Fitting an antibody to a charged face of a protein adenylyltransferase

A surface that mixes charged and greasy side chains poses an awkward problem. A binder has to cover the hydrophobic parts without stripping water from nearby charges, unless it can offer them partners in return. This site on a protein adenylyltransferase was such a surface, with acidic loops beside a helix bearing exposed aliphatic residues.

The target sequence: MNDRIEIAKKFAKTIKSDDIKLIMLFGSVARGEDTEESDIDILIVSPNADDLRYKINRIAVDIILEKDEVISPHLMTEEHFNKTKNNPFLTNVLNEGVVIG

The starting antibody Fv: VH: QVQLVQSGAEVKKPGASVKVSCKASGYTSNLNSINWMRQAPGQGLEWMGWIIHFLDDETYADKFQGRVTFTLDTSISTAYMELSRLRSDDTAVYYCARGLLKNRRGAPEKWGQGTLVTVSS VL: DVVMTQSPLSLPVTLGQPASISCRSSQSLLGDFGNNKLHWYLQKPGQSPQLLIYLASNRAWGVPDRFSGSGSGTDFTLKISRVEAEDVGVYYCMQLLHLPVTFGQGTKLEIK

Predicted complex (target, then binder):
């Protein structure tokens, strides 16, 4: 729904920094096939992904409380992203996803 | 249908620790919170905190920060609450409760049967 | 912490008569998308709490339609249109918008 895309964009804006190289909405929300039970799938690529994980997850909790939506963050290092971008998972994400940061 | 089954009653001395288990059976979802509440005899309900496993989030009410730890063993679908440095005013029934984050916007809907912890000298 | 204040704390009611319980919060419970993050629970004697009403006005599965919830922002009401013997217990309101999660003091409903 349009509200979920706006929530995803606000999440992206909140986490955005020089340490994050890509923020991409994917999954059923990106395809316009989401249902009431859908979460919001977001890929986050950063050379420092492991260091950012807990901060990003805490922001996702805030969104659960304030917006009634569940962000499902998928953190990945830039190295891992580049090595696996032709694998089925990332091929689907890159084909159907929407860059939001 | 989910059932939450808690470990049995405990009698402890002041200064000890207690670890209460909460086993989920039936359908399970990874998009949930496991909440811990307590209720002193004749008193109301008090939220102690929650664990949201898929986000690695453990939030503790300030009153219990530093004395309580929540863990989850996903291999046996069992959550644990450990409360240390027990005092007589920790005597209460302790409840676990599951909230589905999408369903009813996380309101705890399935509650365990409660575990009485008695702290006495 | 958000303070949840229930009234009355003790509610003797004649069988078949209506009952009403108030819950007020020290901060608004209205979420960004129009849902009030206020829930009602009943704890029957000797039992665990059970969810009655979620998001201020929605009945949980299996809850009789004589139970209704209303209100918005800071003022909320639980009503029972016709009290039955099985309704005896302690009623709690609970907010789940602001951490830490907080409960009202409870309202003990008894048949007089």
């Amino acid at each position: 729904m349009n509200d979920r895309i706006e929530i995803a964009k606000k999440f992206a804006k909140t986490i955005k920094s020089d340490d994050i190289k890509l923020i991409m909405l994917f999954g059923s929300v990106a395809r316009g096939e989401d249902t009431e039970e859908s979460d919001i799938d977001i890929l986050i690529v950063s050379p420092n992904a492991d260091d950012l994980r807990y901060k990003i997850n805490r922001i996702a909790v805030d969104i659960i409380l304030e917006k009634d939506e569940v962000i499902s963050p998928h953190l990945m290092t830039e190295e891992h992203f580049n090595k696996t971008k032709n694998n089925p998972f990332l091929t689907n994400v890159l084909n159907e996803g929407v860059v939001i940061g | 249908q989910v059932q939450l089954v808690q470990s049995g009653a405990e009698v402890k001395k002041p200064g000890a620790s207690v670890k209460v288990s909460c086993k989920a059976s039936g359908y399970t979802s990874n998009l949930n919170s496991i909440n811990w509440m307590r209720q002193a005899p004749g008193q109301g309900l008090e939220w102690m905190g929650w664990i949201i496993h898929f986000l690695d989030d453990e939030t503790y009410a300030d009153k219990f920060q530093g004395r309580v730890t929540f863990t989850l063993d996903t291999s046996i679908s069992t959550a644990y609450m450990e409360l240390s440095r027990l005092r007589s005013d920790d005597t209460a029934v302790y409840y676990c409760a599951r909230g589905l984050l999408k369903n009813r916007r996380g309101a705890p809907e399935k509650w365990g049967q409660g575990t009485l912890v008695t702290v006495s000298s | 912490d958000v303070v949840m204040t229930q009234s009355p704390l003790s509610l003797p009611v004649t069988l078949g008569q209506p009952a009403s319980i108030s819950c007020r919060s020290s901060q608004s419970l209205l979420g960004d998308f129009g849902n009030n993050k206020l829930h009602w629970y009943l704890q029957k004697p000797g039992q665990s709490p059970q969810l009655l009403i979620y998001l201020a006005s929605n009945r949980a599965w299996g809850v009789p339609d004589r139970f209704s919830g209303s209100g918005s922002g800071t003022d909320f009401t639980l009503k029972i249109s016709r009290v039955e013997a099985e309704d005896v217990g302690v009623y709690y309101c609970m907010q789940l918008l602001h951490l830490p999660v907080t409960f009202g003091q409870g309202t003990k409903l008894e048949i007089k």

Residues are numbered sequentially along each chain, without an antibody numbering scheme. All structures and binding outcomes here were computed, so experiments might tell a different story.

At the start, heavy Trp50 and light Leu99 met target Leu65, while heavy Phe54, Leu55 and Leu101 covered nearby hydrophobic residues. Light CDR-L1 lay along target Glu66, Lys67 and Asp68, and heavy Lys102 reached toward the acidic loops. Each design below was made from the best design so far and compared with it.

For light L96M, the affinity prediction was a steep decline from the starting design. This CDR-L3 leucine had only grazed target Leu65, and the methionine variant could not be placed reliably on the target. So faint a contact did not explain so large a loss. The leucine stayed.

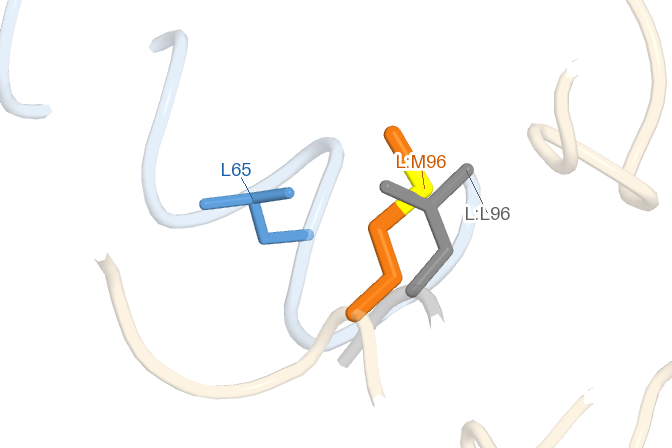
Light L96M beside target Leu65, with the old side chain in gray, the new one in orange and the target's residues in blue. Each close-up shows one of several predicted models, with close polar atoms joined by dashes; the text follows the consensus of the predictions, so the two can differ.

I'd call heavy L55K + light F33D a loser for predicted binding, by a wide margin. Heavy Leu55 in CDR-H2 had rested against target Asn57, Ala60 and Pro73, with a backbone hydrogen bond to that asparagine. Light Phe33 had lain against target Asp3, Ile7 and Lys67. No dependable pose emerged for the variant. Putting charges into both hydrophobic contacts was probably costly, though neither mutation could be blamed alone, and both were dropped.

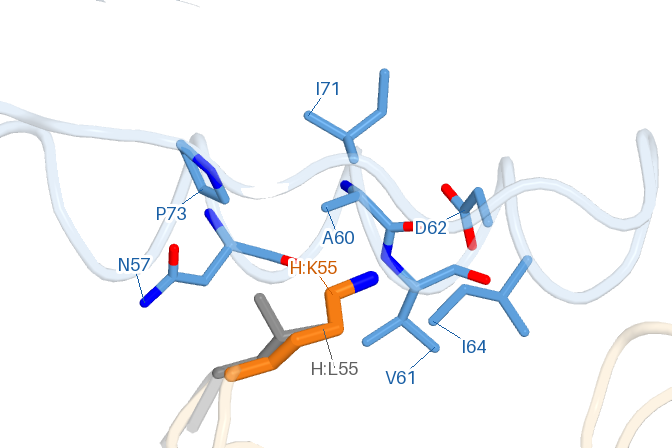
Heavy L55K, laid onto the earlier pose, near target Asn57, Ala60, Val61, Ile64 and Pro73.

Here heavy R105S + light N35D lowered predicted binding sharply. Both original residues had met target Asp68, the CDR-H3 arginine by leaning against it and the CDR-L1 asparagine through a hydrogen bond. The new pose was too uncertain to read, but removing a positive charge and adding a negative one beside an aspartate plausibly created repulsion. The starting design remained in front.

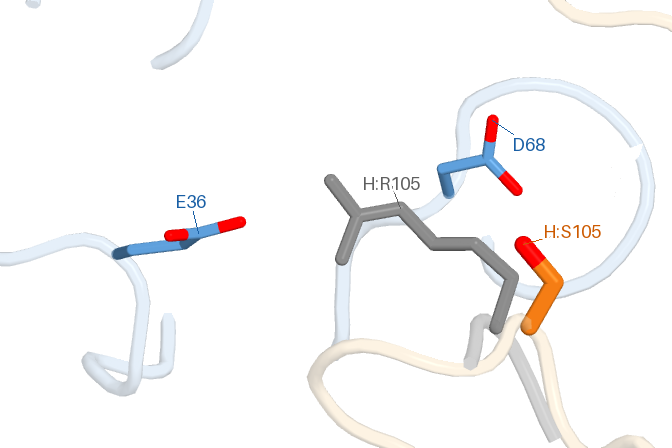
Heavy R105S, superimposed on the earlier pose, with target Glu36 and Asp68.

With heavy N103K in place, the target was predicted to be engaged better than by the starting design. The asparagine, in CDR-H3, had made no consistent contact, whereas the lysine reached target Glu37. No salt bridge appeared, but a longer, positive side chain probably suited this acidic loop. The mutation was carried forward.

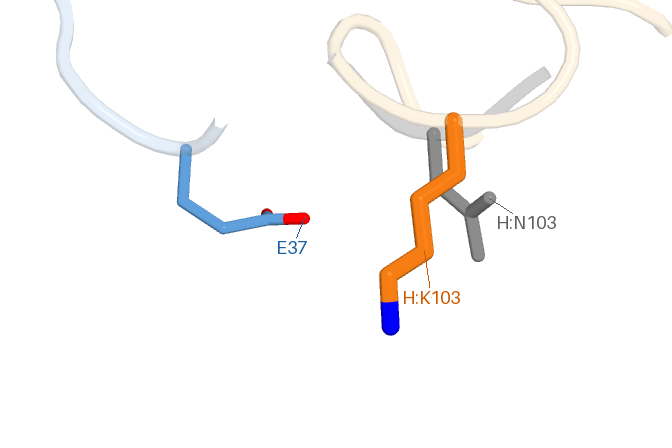
Heavy N103K beside target Glu37.

The affinity forecast for light N35D + light L96F was a large drop from the best design so far. The mutations replaced a hydrogen-bond partner of target Asp68 and the leucine at the fringe of target Leu65, and left no trustworthy pose. Both positions had now appeared twice in poor designs. Repulsion between aspartates was again plausible, but N35D was never tried alone. Neither mutation was kept.

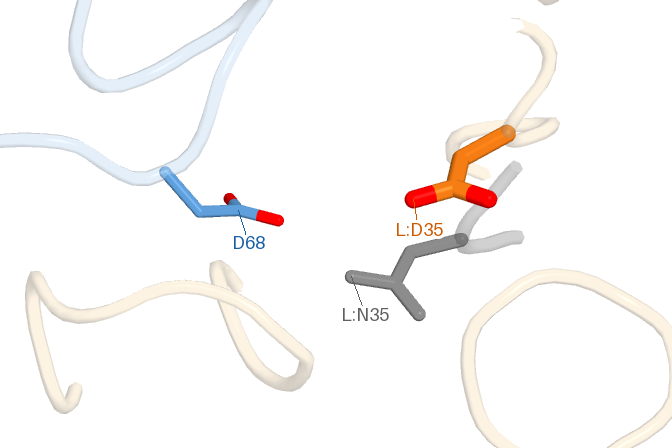
Light N35D beside target Asp68.

I'd rate light F33L a major loss for predicted binding. In the best design so far, this CDR-L1 ring spanned target Asn2, Ile7 and Lys67, while leucine reached only Lys67. Being hydrophobic was apparently not enough, and the breadth of the ring seemed necessary to reach the target's N-terminal segment. Phenylalanine stayed.

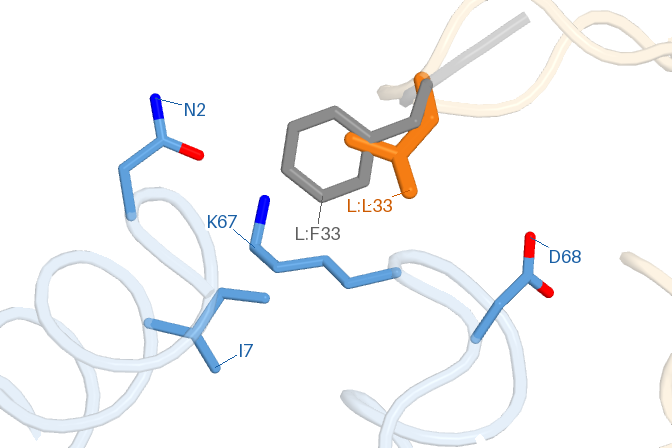
Light F33L among target Asn2, Ile7, Lys67 and Asp68.

Here heavy D57I raised predicted binding. The CDR-H2 aspartate had formed a salt bridge with target Arg58 and touched Val61. Isoleucine lay along the target helix against Tyr54, Asn57, Arg58 and Val61. The salt bridge disappeared, as did a hydrogen bond from heavy Thr59 to target Arg58. Exposed polar pairs compete with water and often contribute little, so the broader packing probably outweighed them. This mutation joined heavy N103K.

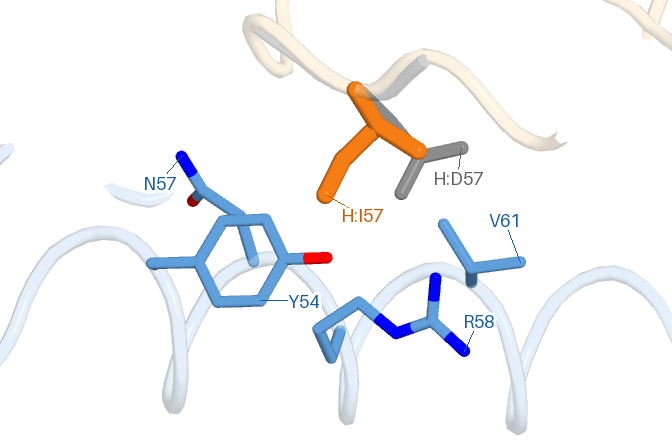
Heavy D57I with target Tyr54, Asn57, Arg58 and Val61.

With light D32Y in place, the target was engaged less well in the model than by the best design so far. The CDR-L1 aspartate had sat close to the like charge of target Glu66, but it also shared a backbone-to-backbone hydrogen bond with that residue and a salt bridge with target Lys67. Tyrosine touched both residues and made neither bond. Elsewhere, heavy Thr59 regained its hydrogen bond and heavy Leu31 lost contact with target Asp39. The aspartate's bonds seemed worth the repulsion, and it stayed.

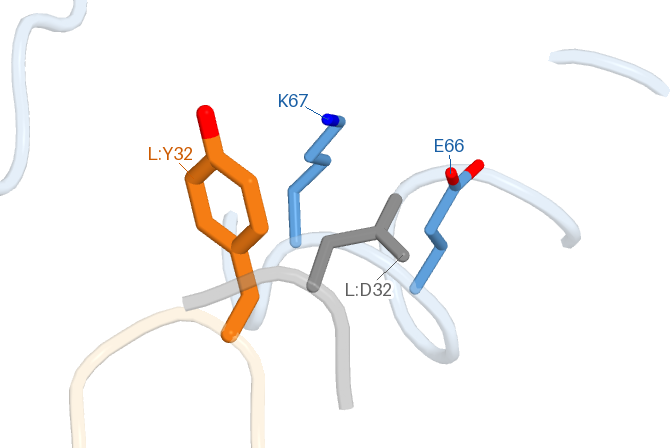
Light D32Y beside target Glu66 and Lys67.

For heavy K102Y, predicted affinity showed no real departure from the best design so far. The CDR-H3 lysine had contacted target Glu37, Ser38 and Val70, hydrogen-bonded to the Ser38 backbone and formed a salt bridge with Glu69. Tyrosine kept only the Glu37 contact. The contacts did not readily explain the tie, although relief of repulsion from nearby target Arg4 may have offset the losses. The lysine was retained.

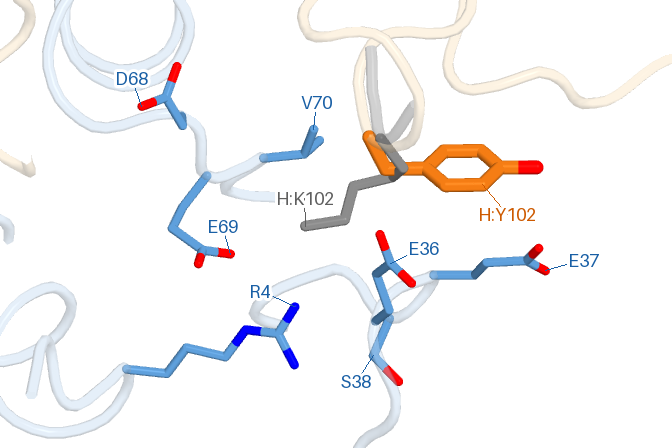
Heavy K102Y among target Arg4, Glu37, Ser38, Glu69 and Val70.

I'd call light L99G a big loser for modelled binding. The CDR-L3 leucine had pressed against target Leu65, which glycine scarcely reached. The pose shifted, bringing heavy Trp50 against target Ile64 and heavy Ile52 and Leu55 against target Val61. Meanwhile heavy Leu31 left target Asp39, and heavy Lys102 moved away from target Arg4 and lost its bond to target Ser38. The leucine probably helped seat the whole antibody, and it was kept.

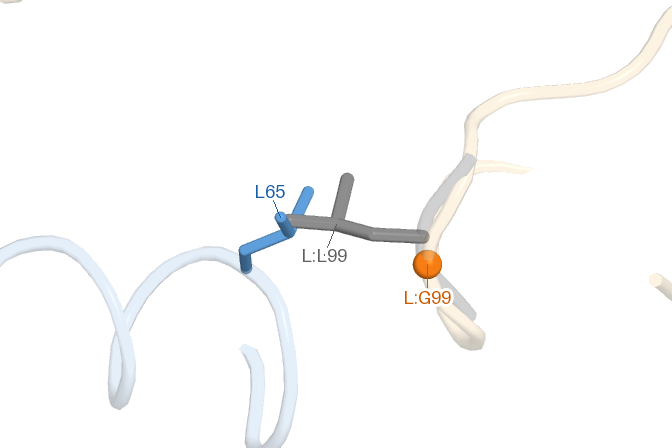
Light L99G near target Leu65, with the old binder laid onto the new pose.

Here light K37M greatly lowered predicted binding. This CDR-L1 lysine had donated a hydrogen bond to the backbone of target Leu65 and formed a salt bridge with target Asp68. Methionine offered similar bulk without the charged amine, and the variant had no reliable placement. That pointed to the lysine's tip as the important part. The mutation was discarded.

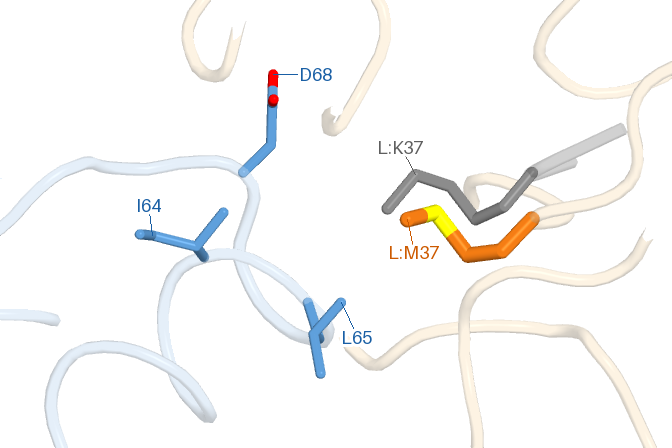
Light K37M with target Ile64, Leu65 and Asp68.

With heavy K102R in place, predicted engagement was worse than for the best design so far. Arginine only skimmed target Glu36, Glu37, Asp39 and Val70, without the lysine's bonds to Ser38 and Glu69. Heavy Leu31 also lost its contact with target Asp39. Tyrosine had given up the same bonds at no apparent cost, so their loss could not be the whole explanation. Arginine may simply have fitted this loop poorly, and lysine stayed.

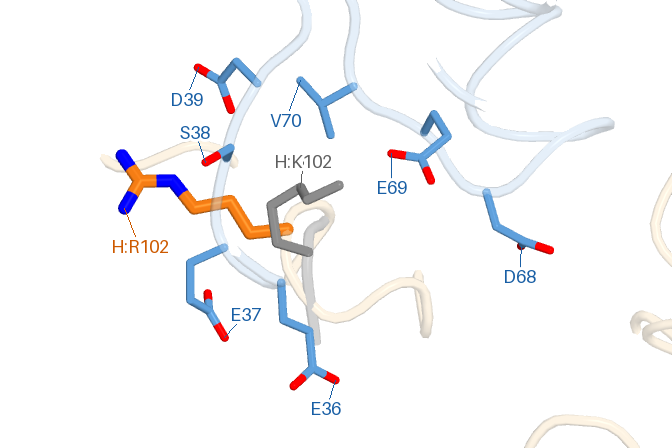
Heavy K102R near target Glu36, Glu37, Ser38, Asp39, Glu69 and Val70.

The affinity prediction for light K37R was a severe decline from the best design so far. Arginine preserved the salt bridge to target Asp68 but lost the hydrogen bond to the Leu65 backbone, and heavy Leu31 again parted from target Asp39. Together with the methionine result, this suggested that the position needed both the charge and the geometry of lysine, which was retained.

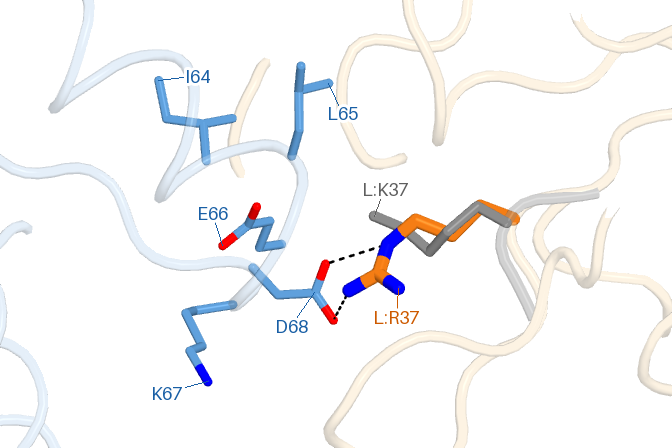
Light K37R alongside target residues Ile64 through Asp68.

I'd judge heavy L55Y + heavy I57W a large setback for predicted binding. Tyrosine kept contact with target Asn57 and Ala60, added Val61 and Ile64, and hydrogen-bonded to the Ile71 backbone. It gave up the leucine's contact with target Pro73 and backbone bond to Asn57. Tryptophan touched the same residues as isoleucine had. Elsewhere, heavy Ile52 gained target Val61 and heavy Leu31 lost target Asp39. Two large rings may have crowded CDR-H2, though their effects could not be separated. Neither was kept.

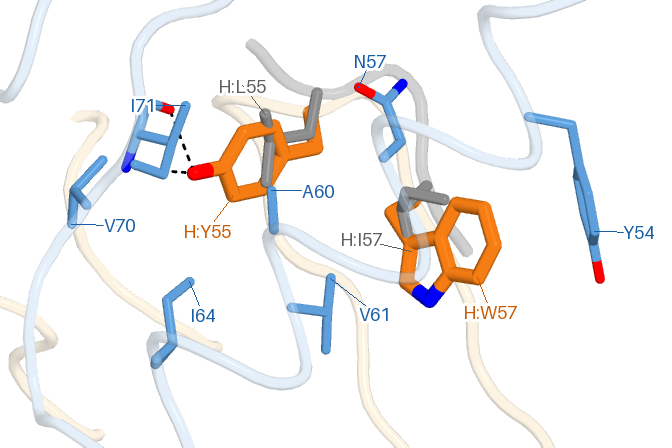
Heavy L55Y + heavy I57W with target Tyr54, Asn57, Ala60, Val61, Ile64 and Ile71.

Here heavy L31K + light G31A raised predicted binding. In CDR-H1, leucine had merely rested against target Asp39, whereas lysine formed a salt bridge with it and also lay against target Val70. In CDR-L1, glycine had brushed target Glu66, and alanine brushed both Leu65 and Glu66. The new charge pair was a tempting explanation, but neither mutation was tried alone. Both were carried forward.

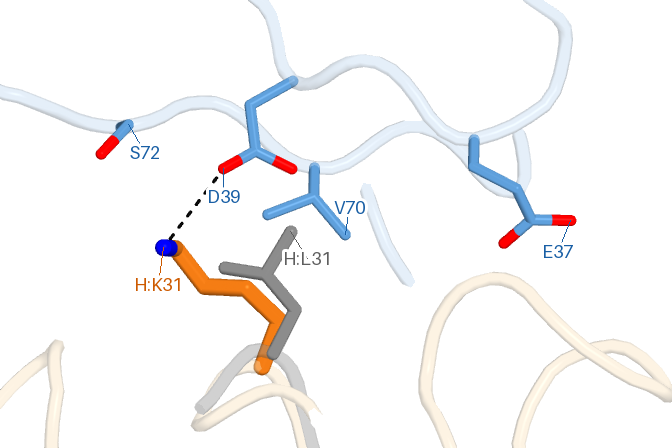
Heavy L31K among target Glu37, Asp39, Val70 and Ser72.

With heavy I57P in place, the target was predicted to be engaged far less well than by the best design so far. Proline touched target Tyr54 but gave up isoleucine's contacts with Asn57, Arg58 and Val61. The backbone hydrogen bond to target Asn57 passed from heavy Leu55 to heavy Asp56. Heavy Arg105 gained a salt bridge to target Asp68, but heavy Lys31 lost target Val70 and light Phe33 lost target Ile7. Proline's constrained backbone probably reshaped the loop, and isoleucine stayed.

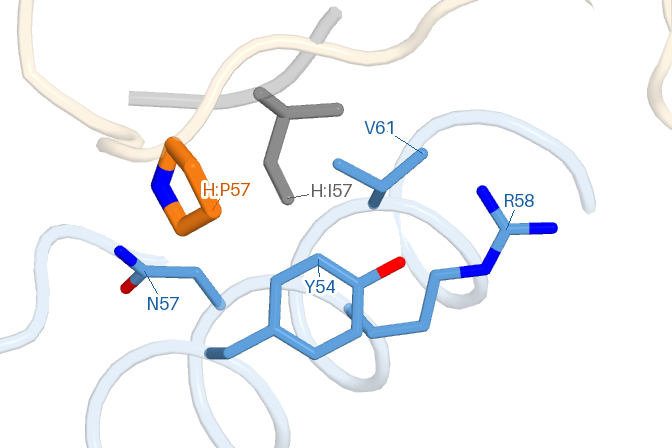
Heavy I57P with target Tyr54, Asn57, Arg58 and Val61.

The best design overall carried heavy L31K + D57I + N103K and light G31A. Its predicted binding ranked far above that of the start, and its interface was modelled with confidence.

Its sequence: VH: QVQLVQSGAEVKKPGASVKVSCKASGYTSNKNSINWMRQAPGQGLEWMGWIIHFLDIETYADKFQGRVTFTLDTSISTAYMELSRLRSDDTAVYYCARGLLKKRRGAPEKWGQGTLVTVSS VL: DVVMTQSPLSLPVTLGQPASISCRSSQSLLADFGNNKLHWYLQKPGQSPQLLIYLASNRAWGVPDRFSGSGSGTDFTLKISRVEAEDVGVYYCMQLLHLPVTFGQGTKLEIK

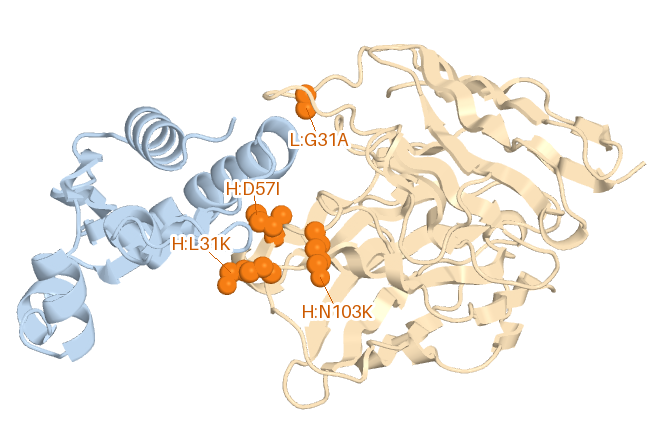
The final complex, with the target in pale blue, the binder in pale orange and the side chains that differ from the start as orange spheres.

Taken together, the predictions favored well-fitted hydrophobic side chains along the target helix: isoleucine at heavy 57, leucine at heavy 55, and leucine at light 99 against target Leu65. Heavy Trp50, Phe54 and Leu101 completed the hydrophobic patch but were never varied. At light 33, phenylalanine was much preferred to leucine.

Around that patch, the predictions favored specific polar partners: lysine at light 37 for target Asp68 and the Leu65 backbone, and aspartate at light 32 for target Lys67. Asparagine at light 35, alanine at light 31 and lysine at heavy 31 had support only from paired mutations. Lysine at heavy 103 helped, although its contact with target Glu37 was not among those in the final interface, and heavy 102 accepted lysine or tyrosine better than arginine. The models argued against swapping arginine for lysine on charge alone, and against proline at heavy 57, glycine at light 99 and methionine at light 96. More tentatively, they disfavored charges in the hydrophobic contacts, an acid beside target Asp68 and a pair of added bulky rings in CDR-H2.